# Shaping an antibody interface on a TnpC transposase domain

The starting design is an antibody Fv that lies across the largely helical TnpC homeodomain domain-containing protein, a transposase from Reyranella soli. Every structure and outcome here comes from computer prediction, with nothing measured in the laboratory.

Target: MPSDLSAQRVELDCRRAELHCRSKALKAPRRDATEAQERAFVAELDRLEVASDELEQEISDLKTRAGQPLA

Starting design: VH: EVQLVESGGGLVQPGGSLRLSCAASGFTISFKILHWVRQAPGKGLEWVAYIDPEDGSTSYADSVKGRFTISADTSKNTAYLQMNSLRAEDTAVYYCARGRKPDPFIPGPGELKGFPYWGQGTLVTVSS VL: DIQMTQSPSSLSASVGDRVTITCRASQSIDDDVAWYQQKPGKAPKLLIYSDHYLKSGVPSRFSGSRSGTDFTLTISSLQPEDFATYYCQQTFSSPYTFGQGTKVEIK

The two are predicted to dock like this:
Amino acid sequence: MPSDLSAQRVELDCRRAELHCRSKALKAPRRDATEAQERAFVAELDRLEVASDELEQEISDLKTRAGQPLA
Amino acid sequence: EVQLVESGGGLVQPGGSLRLSCAASGFTISFKILHWVRQAPGKGLEWVAYIDPEDGSTSYADSVKGRFTISADTSKNTAYLQMNSLRAEDTAVYYCARGRKPDPFIPGPGELKGFPYWGQGTLVTVSS
Amino acid sequence: DIQMTQSPSSLSASVGDRVTITCRASQSIDDDVAWYQQKPGKAPKLLIYSDHYLKSGVPSRFSGSRSGTDFTLTISSLQPEDFATYYCQQTFSSPYTFGQGTKVEIK
């Protein structure tokens, strides 16, 4: 349904913006960081990678559905 | 979950050709860098080639340059290694691996390097 | 091309020992070294990113450090499951070369 695809696109755009903000907020620890700080940094990077992979697949799936002929 | 599955290995005579496939699932290859790494029996790891499917850029180890070609088909979410003019020293398990790359549209971990995802490998034997 | 000279080629140690594996880069490569563990018949497993960041789920007995172009992987108290071959890799520029490997055997 075209209206369903439009709503899905808006949802995906919102999630993309959210991931972008999270990524920009994440800073590599300083040289004097504790092991706990370094592990937290790596854990957040891993979470962002998983979320990015999932979002890219949903975007790709949506493009495939939106690319089907309407005319 | 991210998975990489290699296929196409087998026995081939020197001078022959094989094409290896790396089928990816759990991510789209369009914004990642894919690598081939090989390991001769009883030997260490040797980096072979990479492709960036987004712009088609490639790089090769000197040991395979001119004989091997890496490519990608984003519609099949699969990378390939075409191996020509095979030699006995090309005998190895060939692994597909995923490297990190910044994504200009989707945020991702661009600062930490290394290959966090590997396939289980496919064996290529070059023997008379 | 950047060469990674890894030493030792093999070692034997007892459970509980501190184990140290070294890689020397042939040129400056910043912190761009990864460390991998490989068990027989398995694909390599990433342990350490960028010299010293442990990958999620890697036990804290593993650590990495750097002095100039000398990079070190340390296992502070060797466990039976740490029997494996270890590789360093420079991740600075292609070709992304590996060290020759270090086989760690448990006495």

Numbering runs sequentially along each chain. Heavy-chain Lys32, Arg98 and Arg100 form salt bridges with an acidic stretch of the target comprising Asp46, Glu49 and Asp53. The long CDR-H3 loop also touches target His20 and Ser52. Light-chain CDR-L2 covers target Glu38 to Val42, with its Tyr53 against the hydrophobic side chains there. This design is the first current lead, and each variant is built from and compared with whichever design holds that place.

## CDR-H3 and the loops around it

Q: What happens with heavy-chain Phe27 to Leu and Ile106 to Glu, plus light-chain Ser56 to Gly?

A: The modelled interface deteriorates sharply, and no reliable pose emerges. In the lead, these residues respectively rest on target Asp53, rest on Ser52 and hydrogen-bond to Asp46. Glycine cannot make that side-chain bond, and glutamate brings negative charge toward an acidic helix, so several causes are plausible.

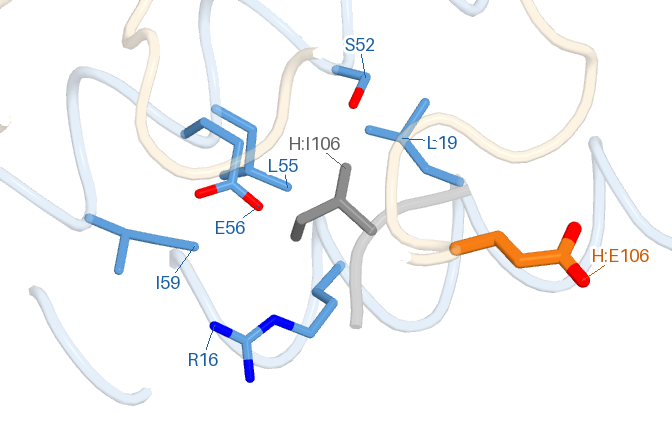
Heavy-chain Ile106 to Glu, overlaid on the earlier pose near target Leu19, Ser52 and Glu56, with the old side chain gray, the new one orange and the target blue. Here and below, any dashes link polar atoms that lie close in one sampled model; only those that persist from model to model count as bonds in the text.

Q: How about heavy-chain Pro104 to Asn, Phe105 to Ile and Ile106 to Leu, with light-chain His52 to Arg?

A: The modelled interface improves, making this the current lead. Heavy-chain Phe105 only grazed target Arg16, whereas Ile105 lies against Leu19, Ser52 and Glu56. Leu106 extends its predecessor's Ser52 contact to Leu48 and Glu49, and Asn104 brushes His20. Light-chain Arg52 turns a hydrogen bond with target Glu38 into a salt bridge and bonds to the Pro29 backbone, despite nearing positive Arg31. Closer packing and charge pairing may both contribute.

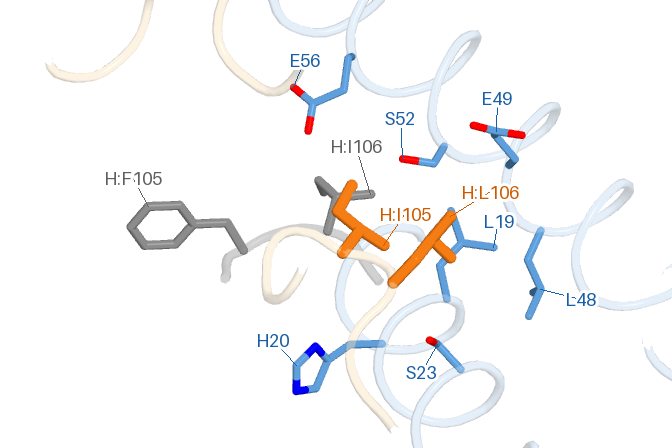
Heavy-chain Phe105 to Ile and Ile106 to Leu near target Leu19, Leu48, Glu49 and Ser52.

Q: What follows from heavy-chain Phe31 to Lys, Arg100 to Pro and Pro109 to Ser?

A: The modelled interface improves, and these mutations are carried forward in a new current lead. Pro100 gives up arginine's contacts with target Leu45 and Glu49, but heavy-chain Lys32 now pairs with Glu49. Lys31 keeps the contact with target Glu56, though close to positive Arg16, and Ser109 shifts a faint contact from Leu26 and Ala28 to Ser23 and Leu45. Heavy-chain Leu106 gains target Ser23 and Glu111 gains Phe41, while Ile105 leaves Leu19 and Glu56. The loop may simply settle better, since the mutated residues' own contacts explain little.

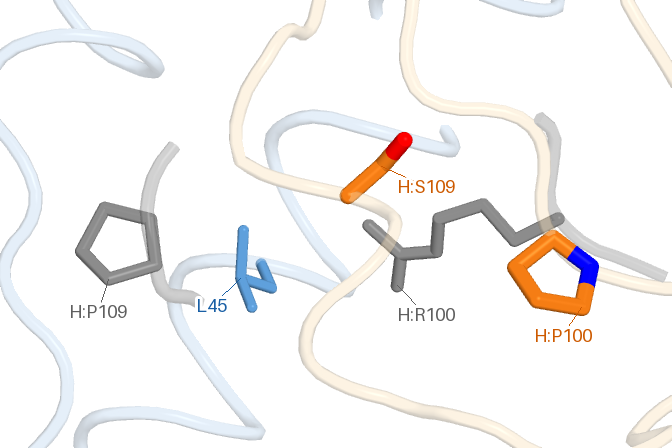
Heavy-chain Pro109 to Ser and Arg100 to Pro, shown with target Leu45.

Q: What do heavy-chain Gly110 to Pro, Leu112 to Arg and Pro116 to Gly do?

A: They make the modelled interface deteriorate. Leu112 covered target Val42 and Leu45; arginine keeps Leu45 and forms salt bridges with Asp46 and Glu49. However, heavy-chain Lys32 loses Glu49, and Gly108 loses its backbone bond to target Ser23. Positions 110 and 116 have no stable contact before or after, but could alter the loop's shape. New salt bridges can come at the expense of existing ones.

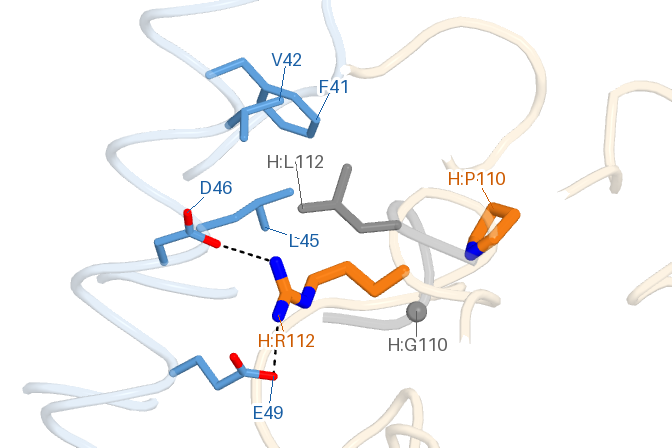
Heavy-chain Leu112 to Arg and Gly110 to Pro near target Val42, Leu45, Asp46 and Glu49.

Q: How does the design take heavy-chain Gly26 to Ser and Arg98 to Lys, with light-chain Leu54 to Lys and Ser56 to Gly?

A: The modelled interface deteriorates severely, leaving no trustworthy placement. Heavy-chain Arg98 bridged target Glu49 and Asp53, which lysine's smaller charged group may span less well, while Gly26 only skimmed Asp53 and Gln57. On the light chain, Lys54 puts positive charge where leucine met target Arg39, and Gly56 removes the hydroxyl that bonded to Asp46.

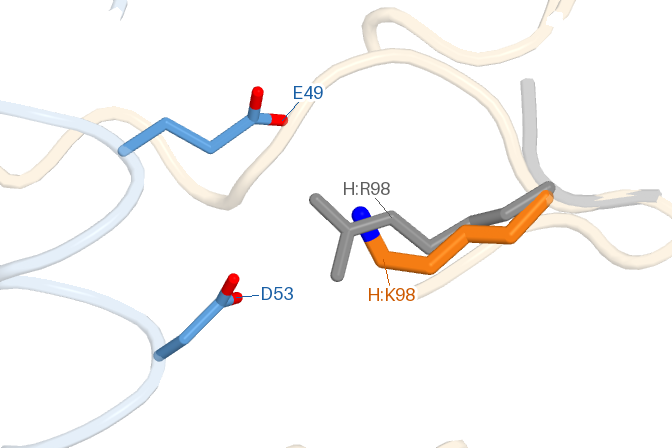
Heavy-chain Arg98 to Lys beside target Glu49 and Asp53.

Q: And heavy-chain Asn104 to Pro, Leu106 to Ile and Ser109 to Gly, with light-chain Arg52 to His?

A: A large deterioration of the modelled interface follows. Heavy-chain Pro104 loses the backbone bond to target His20, Gly109 loses serine's faint contacts, and Ile106 keeps Ser23 but leaves Leu48, Glu49 and Ser52. Light-chain His52 scarcely reaches target Glu38 and makes none of arginine's bonds to the Pro29 and Arg30 backbone. Three of these mutations restore starting residues, which supports their earlier replacement as a group.

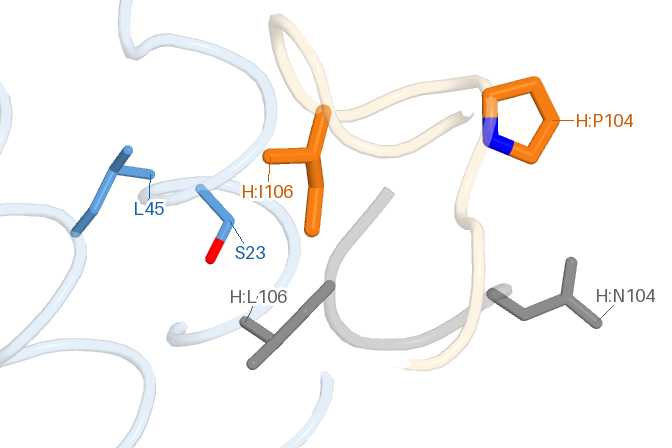
Heavy-chain Leu106 to Ile and Asn104 to Pro, with target Ser23 and Leu45.

Q: What if heavy-chain Gly110 to Pro and Leu112 to Arg come with light-chain Asp51 to Glu?

A: The modelled interface deteriorates. Light-chain Glu51 gains a salt bridge to target Arg31, and heavy-chain Pro110 now meets Ala28 and Phe41. But Arg112 has no lasting contact where leucine covered Val42 and Leu45, and CDR-H3 loses backbone bonds to target His20 and Ser23. Those losses appear to outweigh the gains.

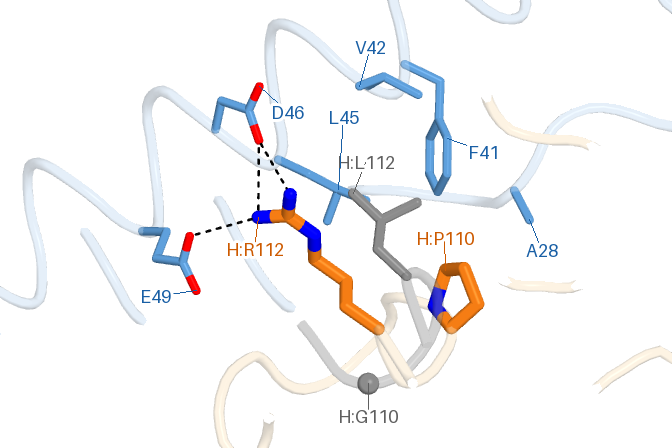
Heavy-chain Leu112 to Arg and Gly110 to Pro near target Ala28, Phe41, Val42 and Leu45.

## The acidic helix and CDR-L2

Q: What comes of heavy-chain Phe27 to Ile and Arg98 to Lys, plus light-chain Ser56 to Asp?

A: The modelled interface deteriorates so far that the pose is uncertain. Heavy-chain Phe27 lay on target Asp53 with a backbone bond to Gln57, and Arg98 paired with Glu49 and Asp53. Light-chain Asp56 would face its own charge at target Asp46, where serine made a hydrogen bond. Repulsion is plausible, though this variant cannot isolate it.

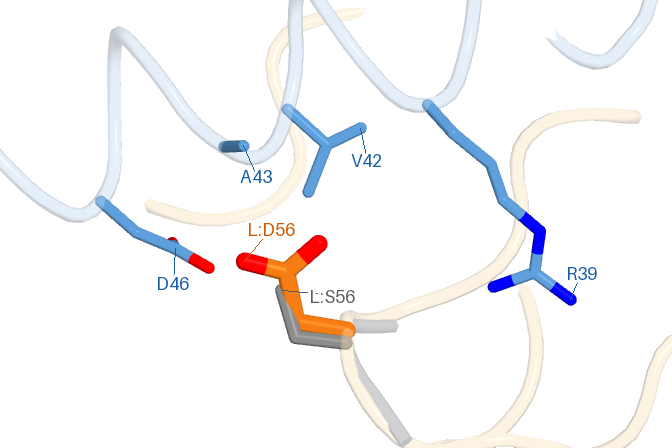
Light-chain Ser56 to Asp near target Arg39, Val42 and Asp46.

Q: Where do heavy-chain Lys32 to Leu and light-chain Tyr49 to Asn and Tyr53 to His take the design?

A: Here the modelled interface deteriorates greatly. Uncharged heavy-chain Leu32 cannot keep the salt bridges to target Glu49 and Asp53. Light-chain His53 hydrogen-bonds to target Glu38 and retains Phe41, but loses tyrosine's cover of Pro29 and Val42. Asn49 drops slight contacts with Val42 and Asp46. Lost charge pairing and a smaller ring could both matter.

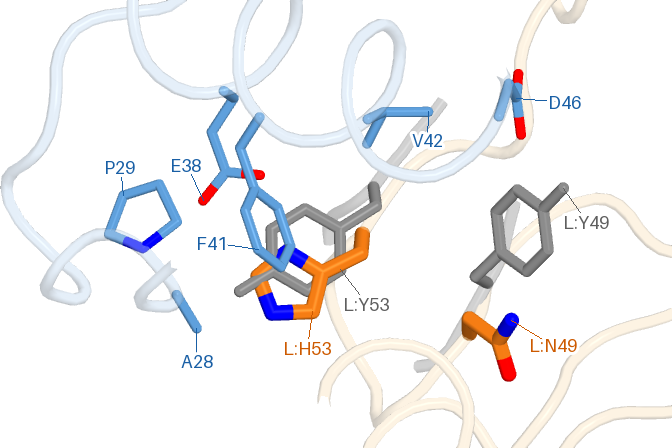
Light-chain Tyr53 to His and Tyr49 to Asn near target Pro29, Glu38, Phe41 and Val42.

Q: What about heavy-chain Gly26 to Ser, Pro107 to His and Ser109 to Asn, with light-chain Arg52 to Ile?

A: The deterioration of the modelled interface is steep, with no dependable pose. Heavy-chain Pro107 sat against target His20, Ser23 and Lys24, while Gly26 and Ser109 touched the target only lightly. Light-chain Ile52 has neither the charge to pair with target Glu38 nor side-chain donors for the Pro29 and Arg30 backbone, making it one likely contributor.

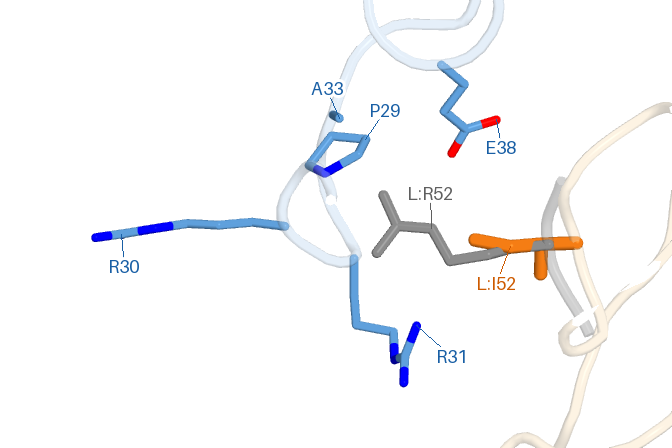
Light-chain Arg52 to Ile near target Pro29, Arg30 and Glu38.

## The CDR-H3 tip and the surface around target Phe41

Q: What results from heavy-chain Asn104 to Arg, Ile105 to Phe and Leu106 to Ile, with light-chain Leu54 to Gln?

A: The modelled interface deteriorates markedly. Heavy-chain Phe105 trades packing on target Arg16 for His20 and makes backbone bonds to His20 and Ser23. Yet Arg104 loses its His20 bond, Ile106 leaves Glu49 and Ser52, and Gly108 releases Ser23. Light-chain Gln54 only skims target Arg39, which leucine pressed against. The tip seems to rearrange at a net cost.

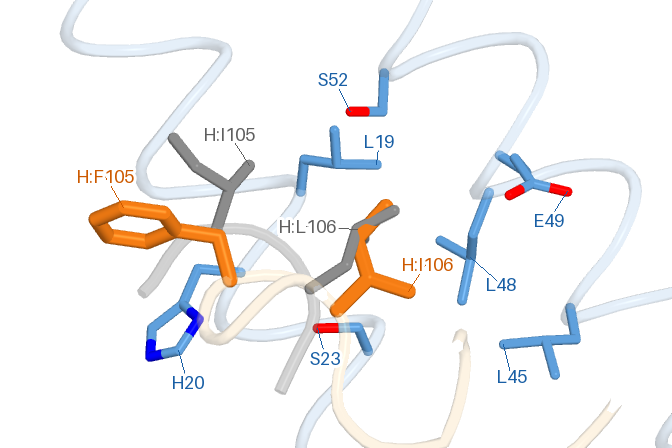
Heavy-chain Leu106 to Ile and Ile105 to Phe near target His20, Ser23, Leu48 and Ser52.

Q: How do heavy-chain Phe27 to His, Pro107 to Val and Gly108 to Ala fare?

A: With these, the modelled interface deteriorates drastically and no clear pose remains. Phe27 rested on target Asp53, Pro107 on His20, Ser23 and Lys24, and Gly108 bonded to Ser23 through its backbone. Proline and glycine have unusual backbone preferences, so replacing them may reshape the turn, though the Phe27 mutation could also be responsible.

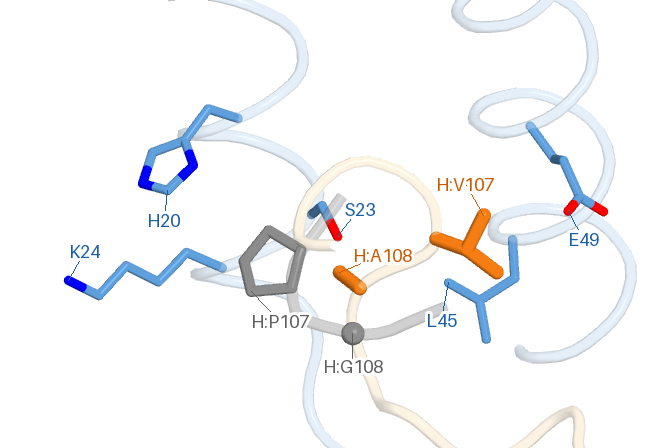
Heavy-chain Pro107 to Val and Gly108 to Ala near target His20, Ser23 and Lys24.

Q: What is the effect of heavy-chain Gly26 to Asn and Lys31 to His, with light-chain Tyr53 to Val?

A: The modelled interface deteriorates heavily, and the antibody cannot be placed with confidence. Heavy-chain Gly26 skimmed the target and Lys31 lay against Glu56. Light-chain Tyr53 spread across target Pro29, Glu38, Phe41 and Val42, a surface that valine is probably too small to cover.

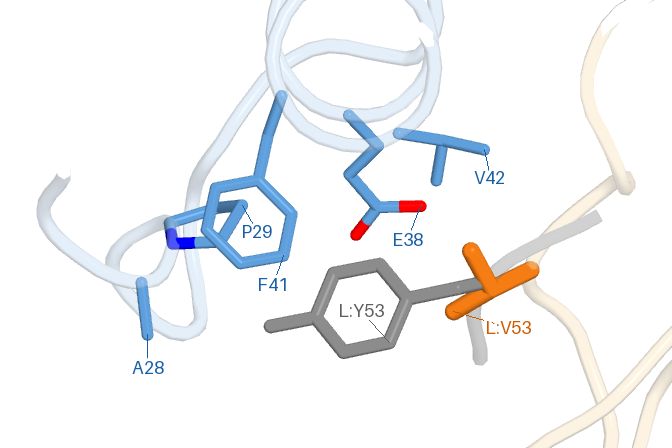
Light-chain Tyr53 to Val near target Pro29, Glu38, Phe41 and Val42.

Q: What about heavy-chain Leu106 to Gly, Pro107 to Asp and Leu112 to Phe, with light-chain Tyr53 to Phe?

A: The modelled interface holds roughly steady, and the current lead stays. Light-chain Phe53 keeps all of tyrosine's packing, suggesting that the ring matters more than the hydroxyl. Heavy-chain Gly106 and Asp107 retain only a trace of contact with target Ser23, and Phe112 leaves Val42 and Leu45. Heavy-chain Lys113 may compensate by meeting target Leu45 and pairing with Glu49, which Lys32 releases. The lead's CDR-H3 packing is evidently not the only workable arrangement.

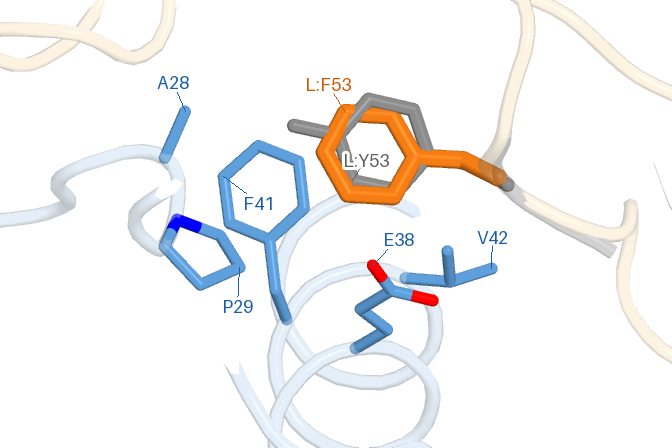
Light-chain Tyr53 to Phe near target Pro29, Glu38, Phe41 and Val42.

Q: What follows heavy-chain Thr28 to Asp and Asn104 to His, with light-chain Tyr49 to Thr and Arg52 to Asn?

A: The modelled interface deteriorates strongly, with no settled pose. Heavy-chain Asp28 adds negative charge near target Glu56, which threonine brushed, and position 104 had bonded to His20. Light-chain Thr49 shrinks a residue bordering target Val42, while Asn52 is short and neutral where arginine reached Glu38 and the neighbouring loop. Any of these could contribute.

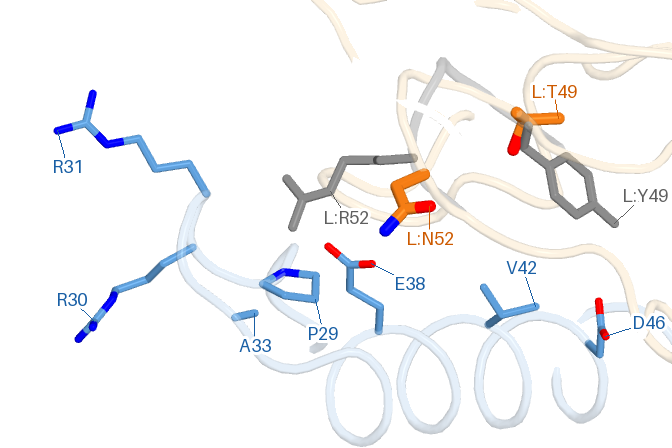
Light-chain Arg52 to Asn and Tyr49 to Thr near target Pro29, Arg30, Glu38 and Val42.

Q: What do heavy-chain Asn104 to Pro, Gly108 to Tyr and Leu112 to Arg bring?

A: The modelled interface deteriorates. Tyr108 exchanges glycine's bond to target Ser23 for broad packing on Leu26, Lys27, Ala28, Phe41 and Leu45, plus a bond to the Ala28 backbone. Meanwhile, Pro104 loses its His20 bond and Arg112 leaves Val42 and Leu45. The accompanying mutations may mask a useful tyrosine, but no variant tests it alone.

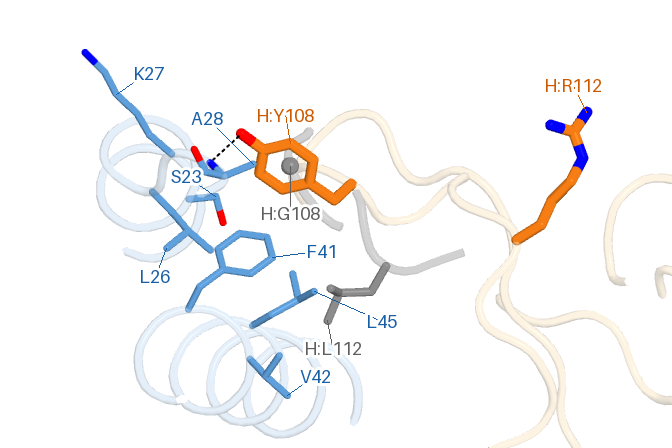
Heavy-chain Gly108 to Tyr and Leu112 to Arg near target Leu26, Ala28, Phe41 and Leu45.

## What the target wants

The best design is the third variant. It carries heavy-chain Lys31, Pro100, Asn104, Ile105, Leu106 and Ser109, together with light-chain Arg52. Its modelled interface improves greatly on the start, although the prediction is only moderately confident.

Final design: VH: EVQLVESGGGLVQPGGSLRLSCAASGFTISKKILHWVRQAPGKGLEWVAYIDPEDGSTSYADSVKGRFTISADTSKNTAYLQMNSLRAEDTAVYYCARGPKPDNILPGSGELKGFPYWGQGTLVTVSS VL: DIQMTQSPSSLSASVGDRVTITCRASQSIDDDVAWYQQKPGKAPKLLIYSDRYLKSGVPSRFSGSRSGTDFTLTISSLQPEDFATYYCQQTFSSPYTFGQGTKVEIK

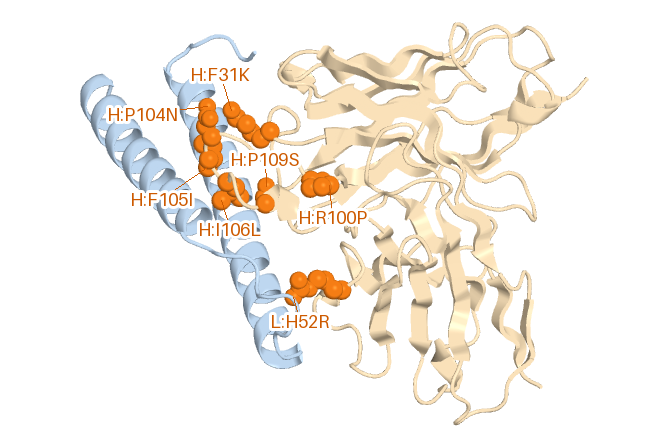
The whole final complex, with the target pale blue, the binder pale orange and side chains that differ from the start as orange spheres.

Because mutations came in groups, each preference is an inference. The predictions favor positive side chains at heavy-chain Lys32 and Arg98, facing target Glu49 and Asp53, and Phe27 resting on the same helix. On the light chain, they favor Arg52 for target Glu38 and the Pro29 and Arg30 backbone, and tyrosine or phenylalanine at position 53 over Pro29, Phe41 and Val42. Nearby, they favor nonpolar Leu54 against target Arg39 and the hydroxyl of Ser56 at Asp46.

In CDR-H3, the predictions favor Asn104 and Ile105 beside target His20, Leu106 between Ser23 and Leu48, and Leu112 over Val42 and Leu45, though one variant gives up much of this at little cost. They disfavor arginine at heavy-chain 112, a return to isoleucine at 106, smaller residues at light-chain 52 and 53, and added acids at heavy-chain 28 or 106 or light-chain 56, beside the target's acidic helix.